# Design review: an antibody Fv against the Vps27 VHS domain

The target is the VHS domain of vacuolar protein sorting-associated protein 27 from Mycosarcoma maydis.

Target sequence: SEMLPVGSEDIALNLEICDQVRAKQVPAKQAMQVLKRRLSHKNPNVVLLALGLTDICIKNGGDHFLQQVASREFMDNLLSVLRNPAGVNNDVKNKALGLIQNWSQIAQAKPAHMSYITDIYQQLKSDDQFDF

Starting Fv, numbered sequentially along each chain: VH: QVQLVQSGAEVKKPGSSVKVSCKASGYIFNLYVISWVRQAPGQGLEWMGRIDLQNGETNYAQKFQGRVTITADKSTSTAYMELSSLRSEDTAVYYCAREPLIVGLFNYLRYWGQGTTVTVSS VL: QSVLTQPPSASGTPGQRVTISCSGSSSFMGRSGINWYQQLPGTAPKLLIYDNNKRRRGVPDRFSGSKSGTSASLAISGLQSEDEADYYCAAFDSSLRVTVFGGGIKLTVL

Computed backbone of the complex, before any changes:
Amino acid sequence: SEMLPVGSEDIALNLEICDQVRAKQVPAKQAMQVLKRRLSHKNPNVVLLALGLTDICIKNGGDHFLQQVASREFMDNLLSVLRNPAGVNNDVKNKALGLIQNWSQIAQAKPAHMSYITDIYQQLKSDDQFDF
Amino acid sequence: QVQLVQSGAEVKKPGSSVKVSCKASGYIFNLYVISWVRQAPGQGLEWMGRIDLQNGETNYAQKFQGRVTITADKSTSTAYMELSSLRSEDTAVYYCAREPLIVGLFNYLRYWGQGTTVTVSS
Amino acid sequence: QSVLTQPPSASGTPGQRVTISCSGSSSFMGRSGINWYQQLPGTAPKLLIYDNNKRRRGVPDRFSGSKSGTSASLAISGLQSEDEADYYCAAFDSSLRVTVFGGGIKLTVL
């Protein structure tokens, strides 16, 4: 019991959401909004799992889900979590930055409607703080 | 390329107000924080305040609380600093500067405008 | 109200290593990253070091920063005549959401 990660029941819920998006039983926007809300969770393990699930859904769920993650609604929320003045867990920060890079690279083959995430990645890449 | 271009020099009388503009280009304006810093002749840098363009929140140095107002027009990507009840000691060069996209507890001012000279003389 | 204090001036000769200091309360220094700015006459300040010891891209590695206790330092090795400038430390006070500048140090290269 003490060996289980915090949020074990949230892992099962997150995987169910991914399956429903893949089966087109849940609209991509609704799935994105659930995942967006979980990224603001106080427990960094819940945030890490939500980031991981978002990535799995992008890689298995098709372009309609990627389009929602690349949106201003999702990306501005993710950036606000990273910009938290009280600080952000280092594992969350590192995972989020790596995923933004990866998602931006995937989105580059799909230009006009996904340019926001690639613009954000280019701005992060130009920032003195980061080596990609 | 990130660029911050400020309005031109101003000569003002004591008791009046000045509003300095800072036009931003080369980045997503609404995602960043803009700070205003001034420097009187022969003196050090003095931070005046900031605006977070994402949520509109402002923070002002105690010395300027009540006299400074920082605003922005997102449609023109322009920030403004207005200083009221001007005195001769407000004669200074006024700078705008931008913070990085992701900030921690160690905010820094990477990009600076060219400065705007405001002279307050009777 | 958080404060950063710098001596008003420092000097050195070409080739020397000089250290420029900045101090504050242990509480403020412990929770804040110190940034360093160079200002050449008639120009806007230029970021050199952020978060205590990280160099902005393009800044030569003869500029280095450190922080210990109530003090932060900017070290310049191999001092050159173009290093003659004013140097400011700065930090963000997260509790008040304001930036604090030190008073600045005028560095003279003899």

All structures and binding effects described here are computed, and none has been measured.

## Step 1

The substitutions are VH I28T, L31I and Q54L. In CDR-H1, I28 rests on target Y116 and Q123, and L31 on target L79. In CDR-H2, Q54 hydrogen-bonds to target R83 and the D76 backbone.

If these are made, the Fv is predicted to bind about equally well, so the starting design remains the incumbent. VH L54 lies across target D76, L79, S80 and R83, and the VH I31 backbone bonds to R83, while VH T28 only grazes target Q123. Gains and losses may cancel.

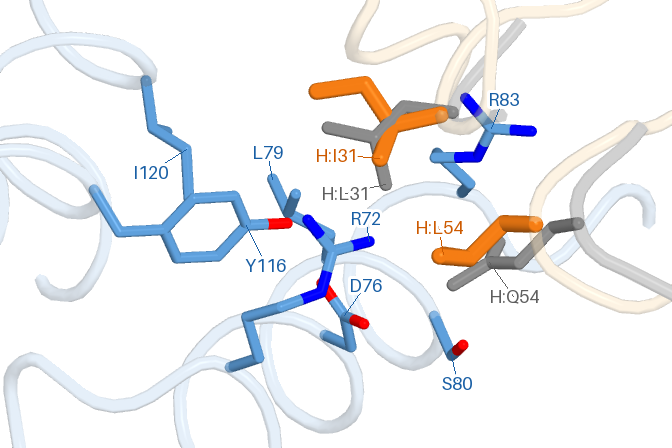
VH Q54L and L31I near target D76, L79, S80 and R83, with old side chains gray, new ones orange and target residues blue. Each close-up shows one of several predicted models, with close polar atoms joined by dashes; the description keeps to bonds found in a majority of the models.

## Step 2

VH I102K replaces a CDR-H3 isoleucine that sits against target L82, L124 and F130 and bonds through its backbone to Q129.

With lysine introduced, predicted affinity falls, and the incumbent stays. The variant cannot be placed reliably, but a charge probably suits this hydrophobic patch poorly.

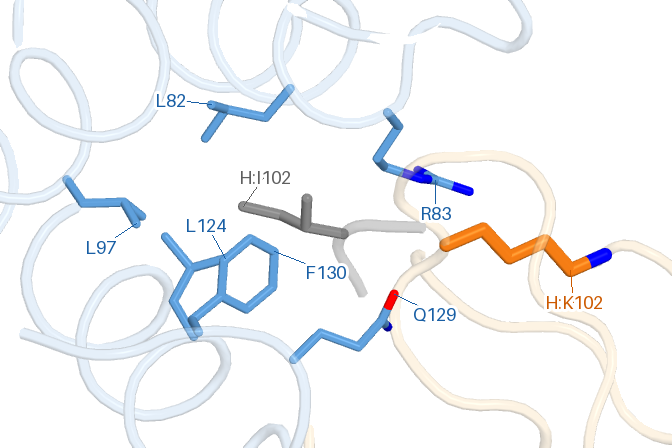
VH I102K with target L82, L124, Q129 and F130.

## Step 3

VH I28T is paired with VL R97V. The isoleucine contacts target Y116 and Q123, while the CDR-L3 arginine just reaches target P85.

Against the target, this variant is modelled on par with the incumbent and is not kept. VH T28 hydrogen-bonds to target Q123 through side chain and backbone, and VL V97 settles on target P85. Polar bonding may compensate for the lost isoleucine packing.

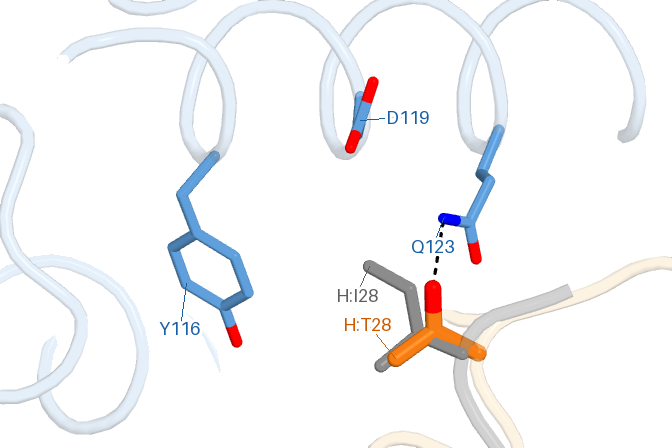
VH I28T with target Y116, D119 and Q123.

## Step 4

This step combines VH Y32F, L53F and Q54K. VH Y32 touches and hydrogen-bonds to target Q123, VH L53 has no lasting contact, and VH Q54 bonds to target D76 and R83.

The computed call is neutral, and the incumbent stands. The pose changes, with VH F32 against target Q123 and S126, VH F53 still unengaged, and VH K54 near the like charge of target R72. A tie in a different pose says little about any one substitution.

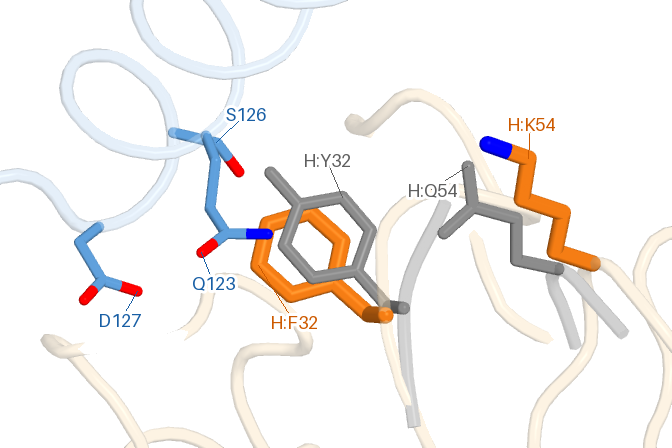
VH Y32F and Q54K with target Q123, S126 and D127, the old binder overlaid on the new pose.

## Step 5

VH Q54A removes the amide that bonds to target D76 and R83. VH R110H replaces a CDR-H3 arginine salt-bridged to target D128.

Taken together, they are predicted to favor binding, and the variant becomes the incumbent. VH A54 scarcely reaches target R83, and VH H110 touches and hydrogen-bonds to target D128, which gains a salt bridge from VL R57. The acid thus keeps a positive partner, although neither substitution can be credited alone.

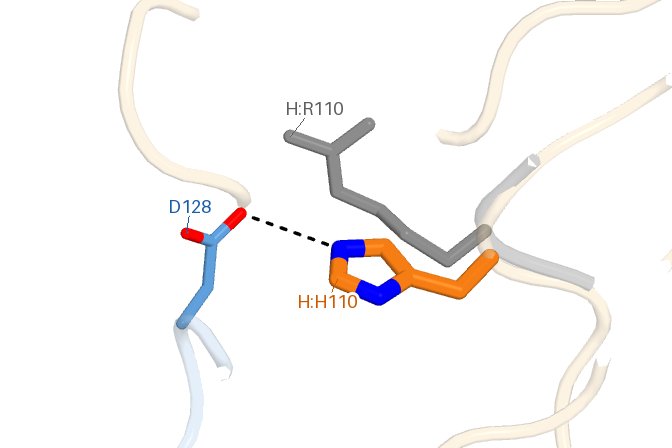
VH R110H with target D128.

## Step 6

VH H110R restores arginine where histidine bonds to target D128. VL R97N changes a residue now resting on target P85.

If both are made, the Fv is predicted to bind probably less well, and neither is kept. VH R110 regains its salt bridge to target D128, while VL N97 nearly loses target P85. The bridge seems to bring no net benefit here, though either substitution could be responsible.

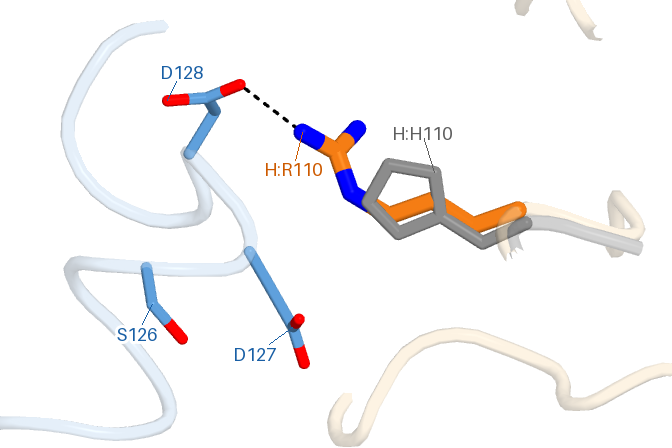
VH H110R with target S126, D127 and D128.

## Step 7

VH A54L enlarges an alanine that only brushes target R83.

With leucine introduced, predicted affinity rises, giving a new incumbent. VH L54 covers target D76, L79, S80 and R83, and VH V33 now meets R83 too. Leucine probably fills space along this helix, against L79 and the carbon portions of its polar neighbors. The same leucine accompanies a tie in step 1, where the background and companion substitutions differ.

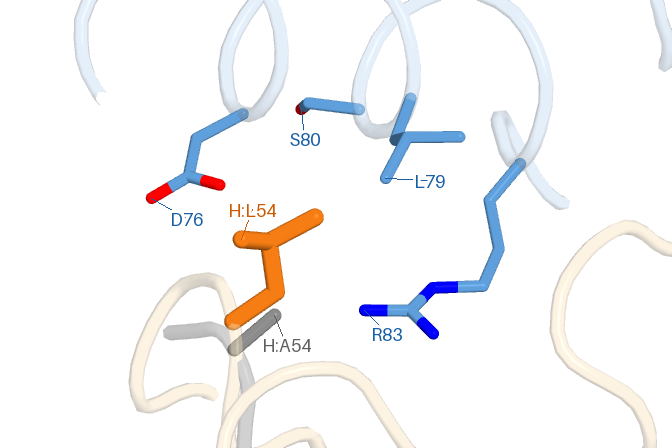
VH A54L with target D76, L79, S80 and R83.

## Step 8

The substitutions are VH L31I, VH N55L and VL R97V. VH L31 touches target L79 and bonds through its backbone to R83, VH N55 has no stable contact, and VL R97 lies on target P85.

Against the target, the variant is predicted to outperform the incumbent and replaces it. VH L55 adds packing on target S80, VH I31 keeps only the backbone bond, and VL V97 skims target P85. Wider hydrophobic coverage of the helix is a plausible reason, but no variant isolates it.

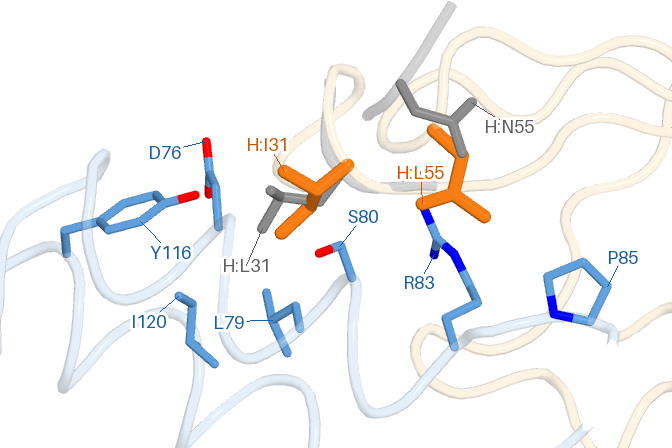
VH L31I and N55L with target D76, L79, S80 and R83.

## Step 9

VH Y32Q removes the ring on target Q123. VH L101D replaces a CDR-H3 leucine that contacts target L79 and L124 and bonds through its backbone to R83 and D127.

The computed verdict is unfavorable, and the pair is dropped. VH Q32 hardly engages the target, and VH D101 retains only the backbone bond to target R83. Losing the ring and placing a carboxylate beside leucines are both likely costs.

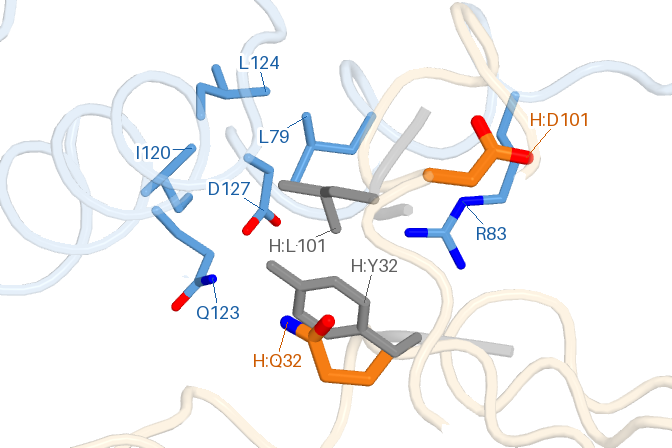
VH L101D and Y32Q with target L79, R83, Q123 and L124.

## Step 10

VH I28L and Y32N alter residues that both contact target Q123, the isoleucine also reaching target Y116.

Taken together, they probably disfavor binding in the prediction, so the incumbent stays. VH L28 lies against target D119, I120 and Q123. VH N32 keeps a hydrogen bond to target Q123 without the packing, which suggests that a polar group alone may not replace the ring.

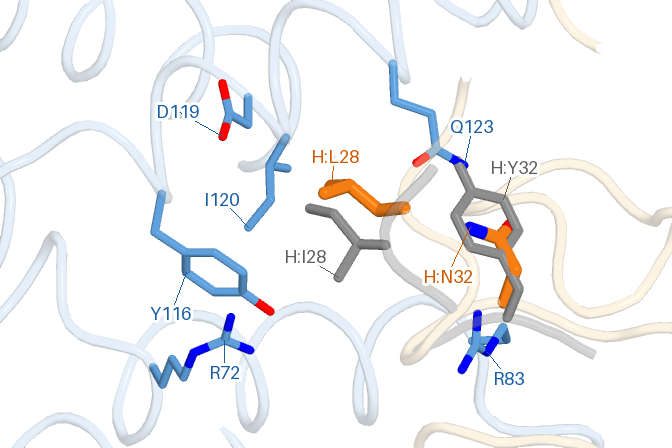
VH I28L and Y32N with target Y116, D119, I120 and Q123.

## Step 11

VH L101N changes the leucine on target L79 and L124. VL R57W replaces a CDR-L2 arginine that bonds to the target S126 backbone and salt-bridges D128.

If both are made, the Fv is expected to bind far worse, and they are set aside. VH N101 keeps its backbone bonds but loses target L79, while VL W57 makes no lasting contact. Hydrophobic and polar contacts are lost together, and their shares cannot be separated.

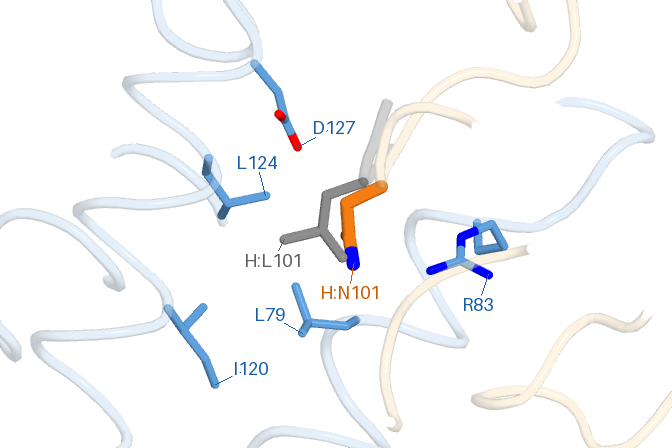
VH L101N with target L79, R83, L124 and D127.

## Step 12

VH L54E and L101F replace, respectively, the leucine spanning target D76, L79, S80 and R83 and the one on target L79 and L124.

With these introduced, predicted affinity falls sharply, and the incumbent holds. No dependable pose emerges, so contacts cannot explain the result. Glutamate may be repelled by target D76, and phenylalanine may be too bulky.

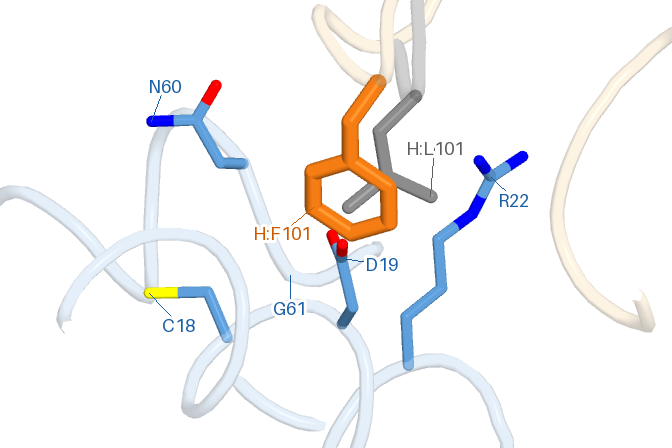
VH L101F with target C18, D19, R22, N60 and G61, the old binder overlaid on the new pose.

## Step 13

VH H110N exchanges the histidine that hydrogen-bonds to target D128.

Against the target, the variant is computed to be about level with the incumbent, which stays. VH N110 bonds to target D127 instead, so this acidic loop appears to accept either polar partner.

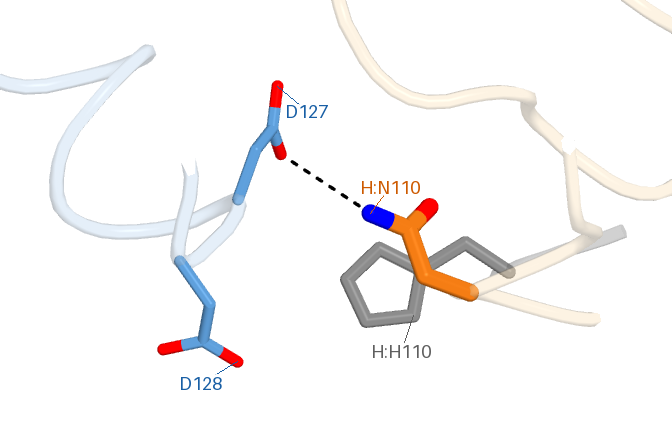
VH H110N with target D127 and D128.

## Step 14

VH I28R puts a charge where isoleucine meets target Y116 and Q123. VH L101V shortens the leucine on target L79 and L124.

The predicted effect is unfavorable, and neither carries forward. VH R28 forms a salt bridge with target D119 but approaches the positive target R72. VH V101 keeps the leucine's partners, while VH I102 loses its backbone bond to target Q129. Repulsion or a poorer fit of the beta-branched valine could account for the decline.

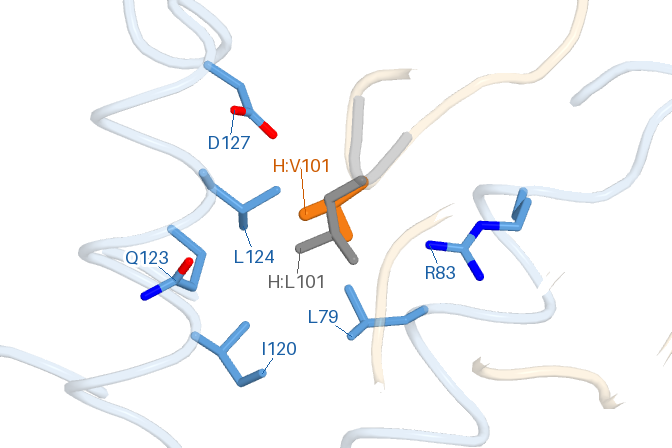
VH L101V with target L79, R83, L124 and D127.

## Step 15

VH V33L lengthens a CDR-H1 valine that leans on target R83.

Taken on its own, it is predicted to disfavor binding, so valine stays. VH L33 still meets target R83 and no contact is lost, so the contacts offer no explanation. Crowding around the arginine is one possibility.

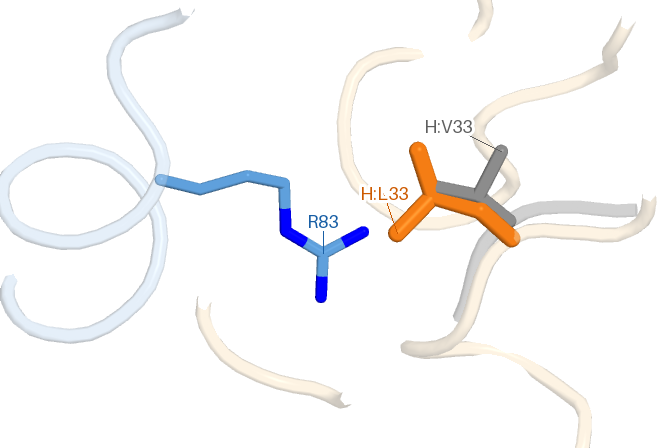
VH V33L with target R83.

## Step 16

VH T58I in CDR-H2 and VH L105P in CDR-H3 change residues with no persistent target contact.

If both are made, the Fv is predicted to bind slightly better, and it becomes the incumbent. VH I58 remains unengaged, while VH P105 rests on target G87. Proline may steady CDR-H3 against this loop, though an indirect effect of VH I58 is not excluded.

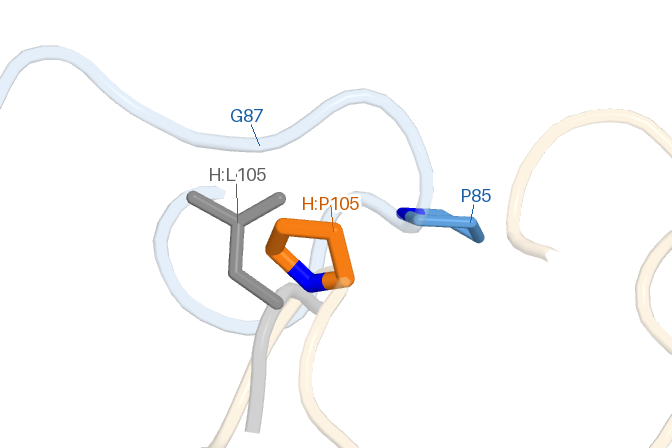
VH L105P with target P85 and G87, the old binder overlaid on the new pose.

## Step 17

VH I28T is combined with VH F106E. The isoleucine now contacts target Y116, D119 and Q123, and the CDR-H3 phenylalanine has no regular target partner.

With the pair introduced, predicted affinity rises slightly, and both join the incumbent. VH T28 hydrogen-bonds to target Q123, VH E106 salt-bridges target K93, and VL F92 and S94 close onto target P85. Since VH I28T accompanies ties in steps 1 and 3, the salt bridge is a plausible but unisolated contributor.

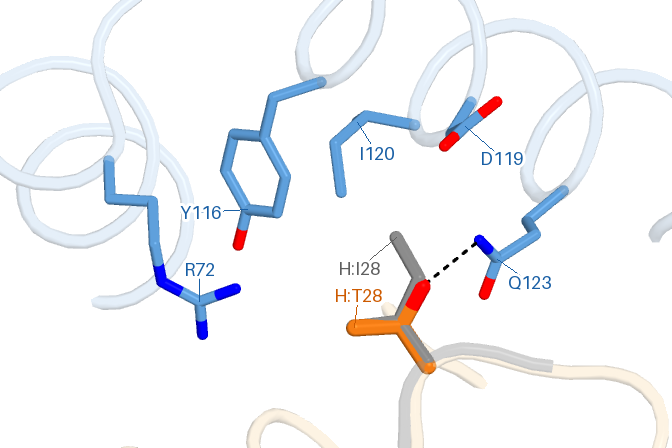
VH I28T with target Y116, D119, I120 and Q123.

## Step 18

VL R57H replaces an arginine that salt-bridges target D128 and bonds to the backbone of target S126, D127 and F130.

Against the target, the variant is modelled on par with the incumbent and is not adopted. VL H57 keeps only its backbone bond to target D128. The arginine's network may be worth less than it looks, perhaps because water competes for these groups.

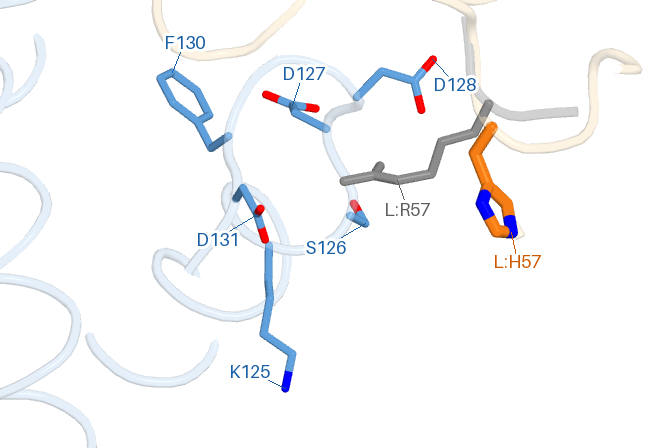
VL R57H with target S126, D127, D128 and F130.

## Step 19

The substitutions are VH D52Q, VH H110D and VL S94Y. VH D52 salt-bridges target R83, VH H110 bonds to target D128, and VL S94 touches target P85.

The computed call is strongly unfavorable, and the incumbent is retained. Without a trustworthy pose, the causes are conjecture: a lost salt bridge, an acid facing an acidic loop, or an oversized tyrosine.

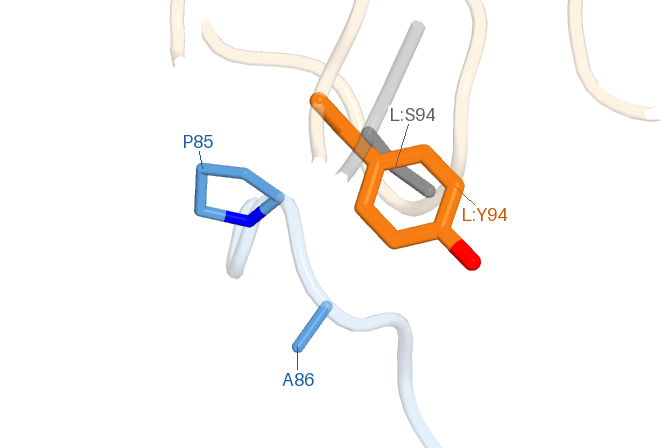
VL S94Y with target P85 and A86.

## The resulting design

The best design is the incumbent from step 17, predicted to bind far better than the start, with a confidently modelled interface. It carries VH I28T, L31I, Q54L, N55L, T58I, L105P, F106E and R110H, plus VL R97V.

Final sequence: VH: QVQLVQSGAEVKKPGSSVKVSCKASGYTFNIYVISWVRQAPGQGLEWMGRIDLLLGEINYAQKFQGRVTITADKSTSTAYMELSSLRSEDTAVYYCAREPLIVGPENYLHYWGQGTTVTVSS VL: QSVLTQPPSASGTPGQRVTISCSGSSSFMGRSGINWYQQLPGTAPKLLIYDNNKRRRGVPDRFSGSKSGTSASLAISGLQSEDEADYYCAAFDSSLVVTVFGGGIKLTVL

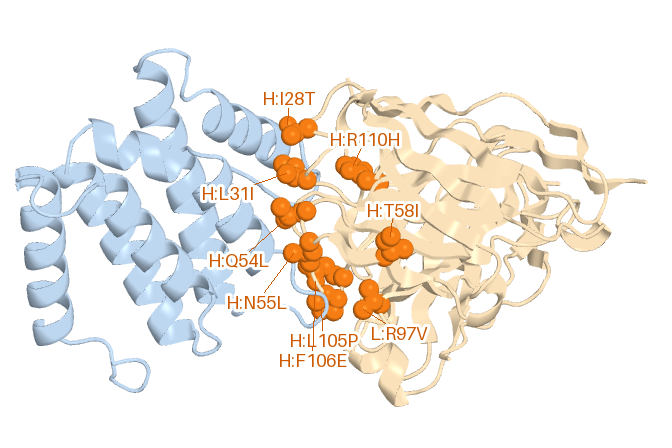
The final complex, with the target pale blue, the binder pale orange and side chains that differ from the start as orange spheres.

## What this target wants

The predictions favor an aliphatic center, with VH L101 and I102 against target L79, L82, L124 and F130, and VH L54 and L55 along the target helix bearing D76 and S80. Leucine at VH 54 is the only gain shown in isolation. Every variant altering VH 101 fares worse, though each also carries another substitution. Target R83 is accommodated by an acid at VH 52 and a compact valine at VH 33.

Around this center, the predictions lean toward an aromatic at VH 32 on target Q123, and accept isoleucine or threonine at VH 28. The target's D127 and D128 loop takes histidine or asparagine at VH 110, and arginine or histidine at VL 57. Small predicted gains accompany VH P105 by target G87 and VH E106 facing target K93.

They argue against lysine at VH 102 and leucine at VH 33. With less certainty, because the substitutions come in combination, they also discourage polar or resized side chains at VH 101, acids at VH 54 or 110, arginine at VH 28, loss of the VH 52 acid, and large aromatics at VL 57 or 94.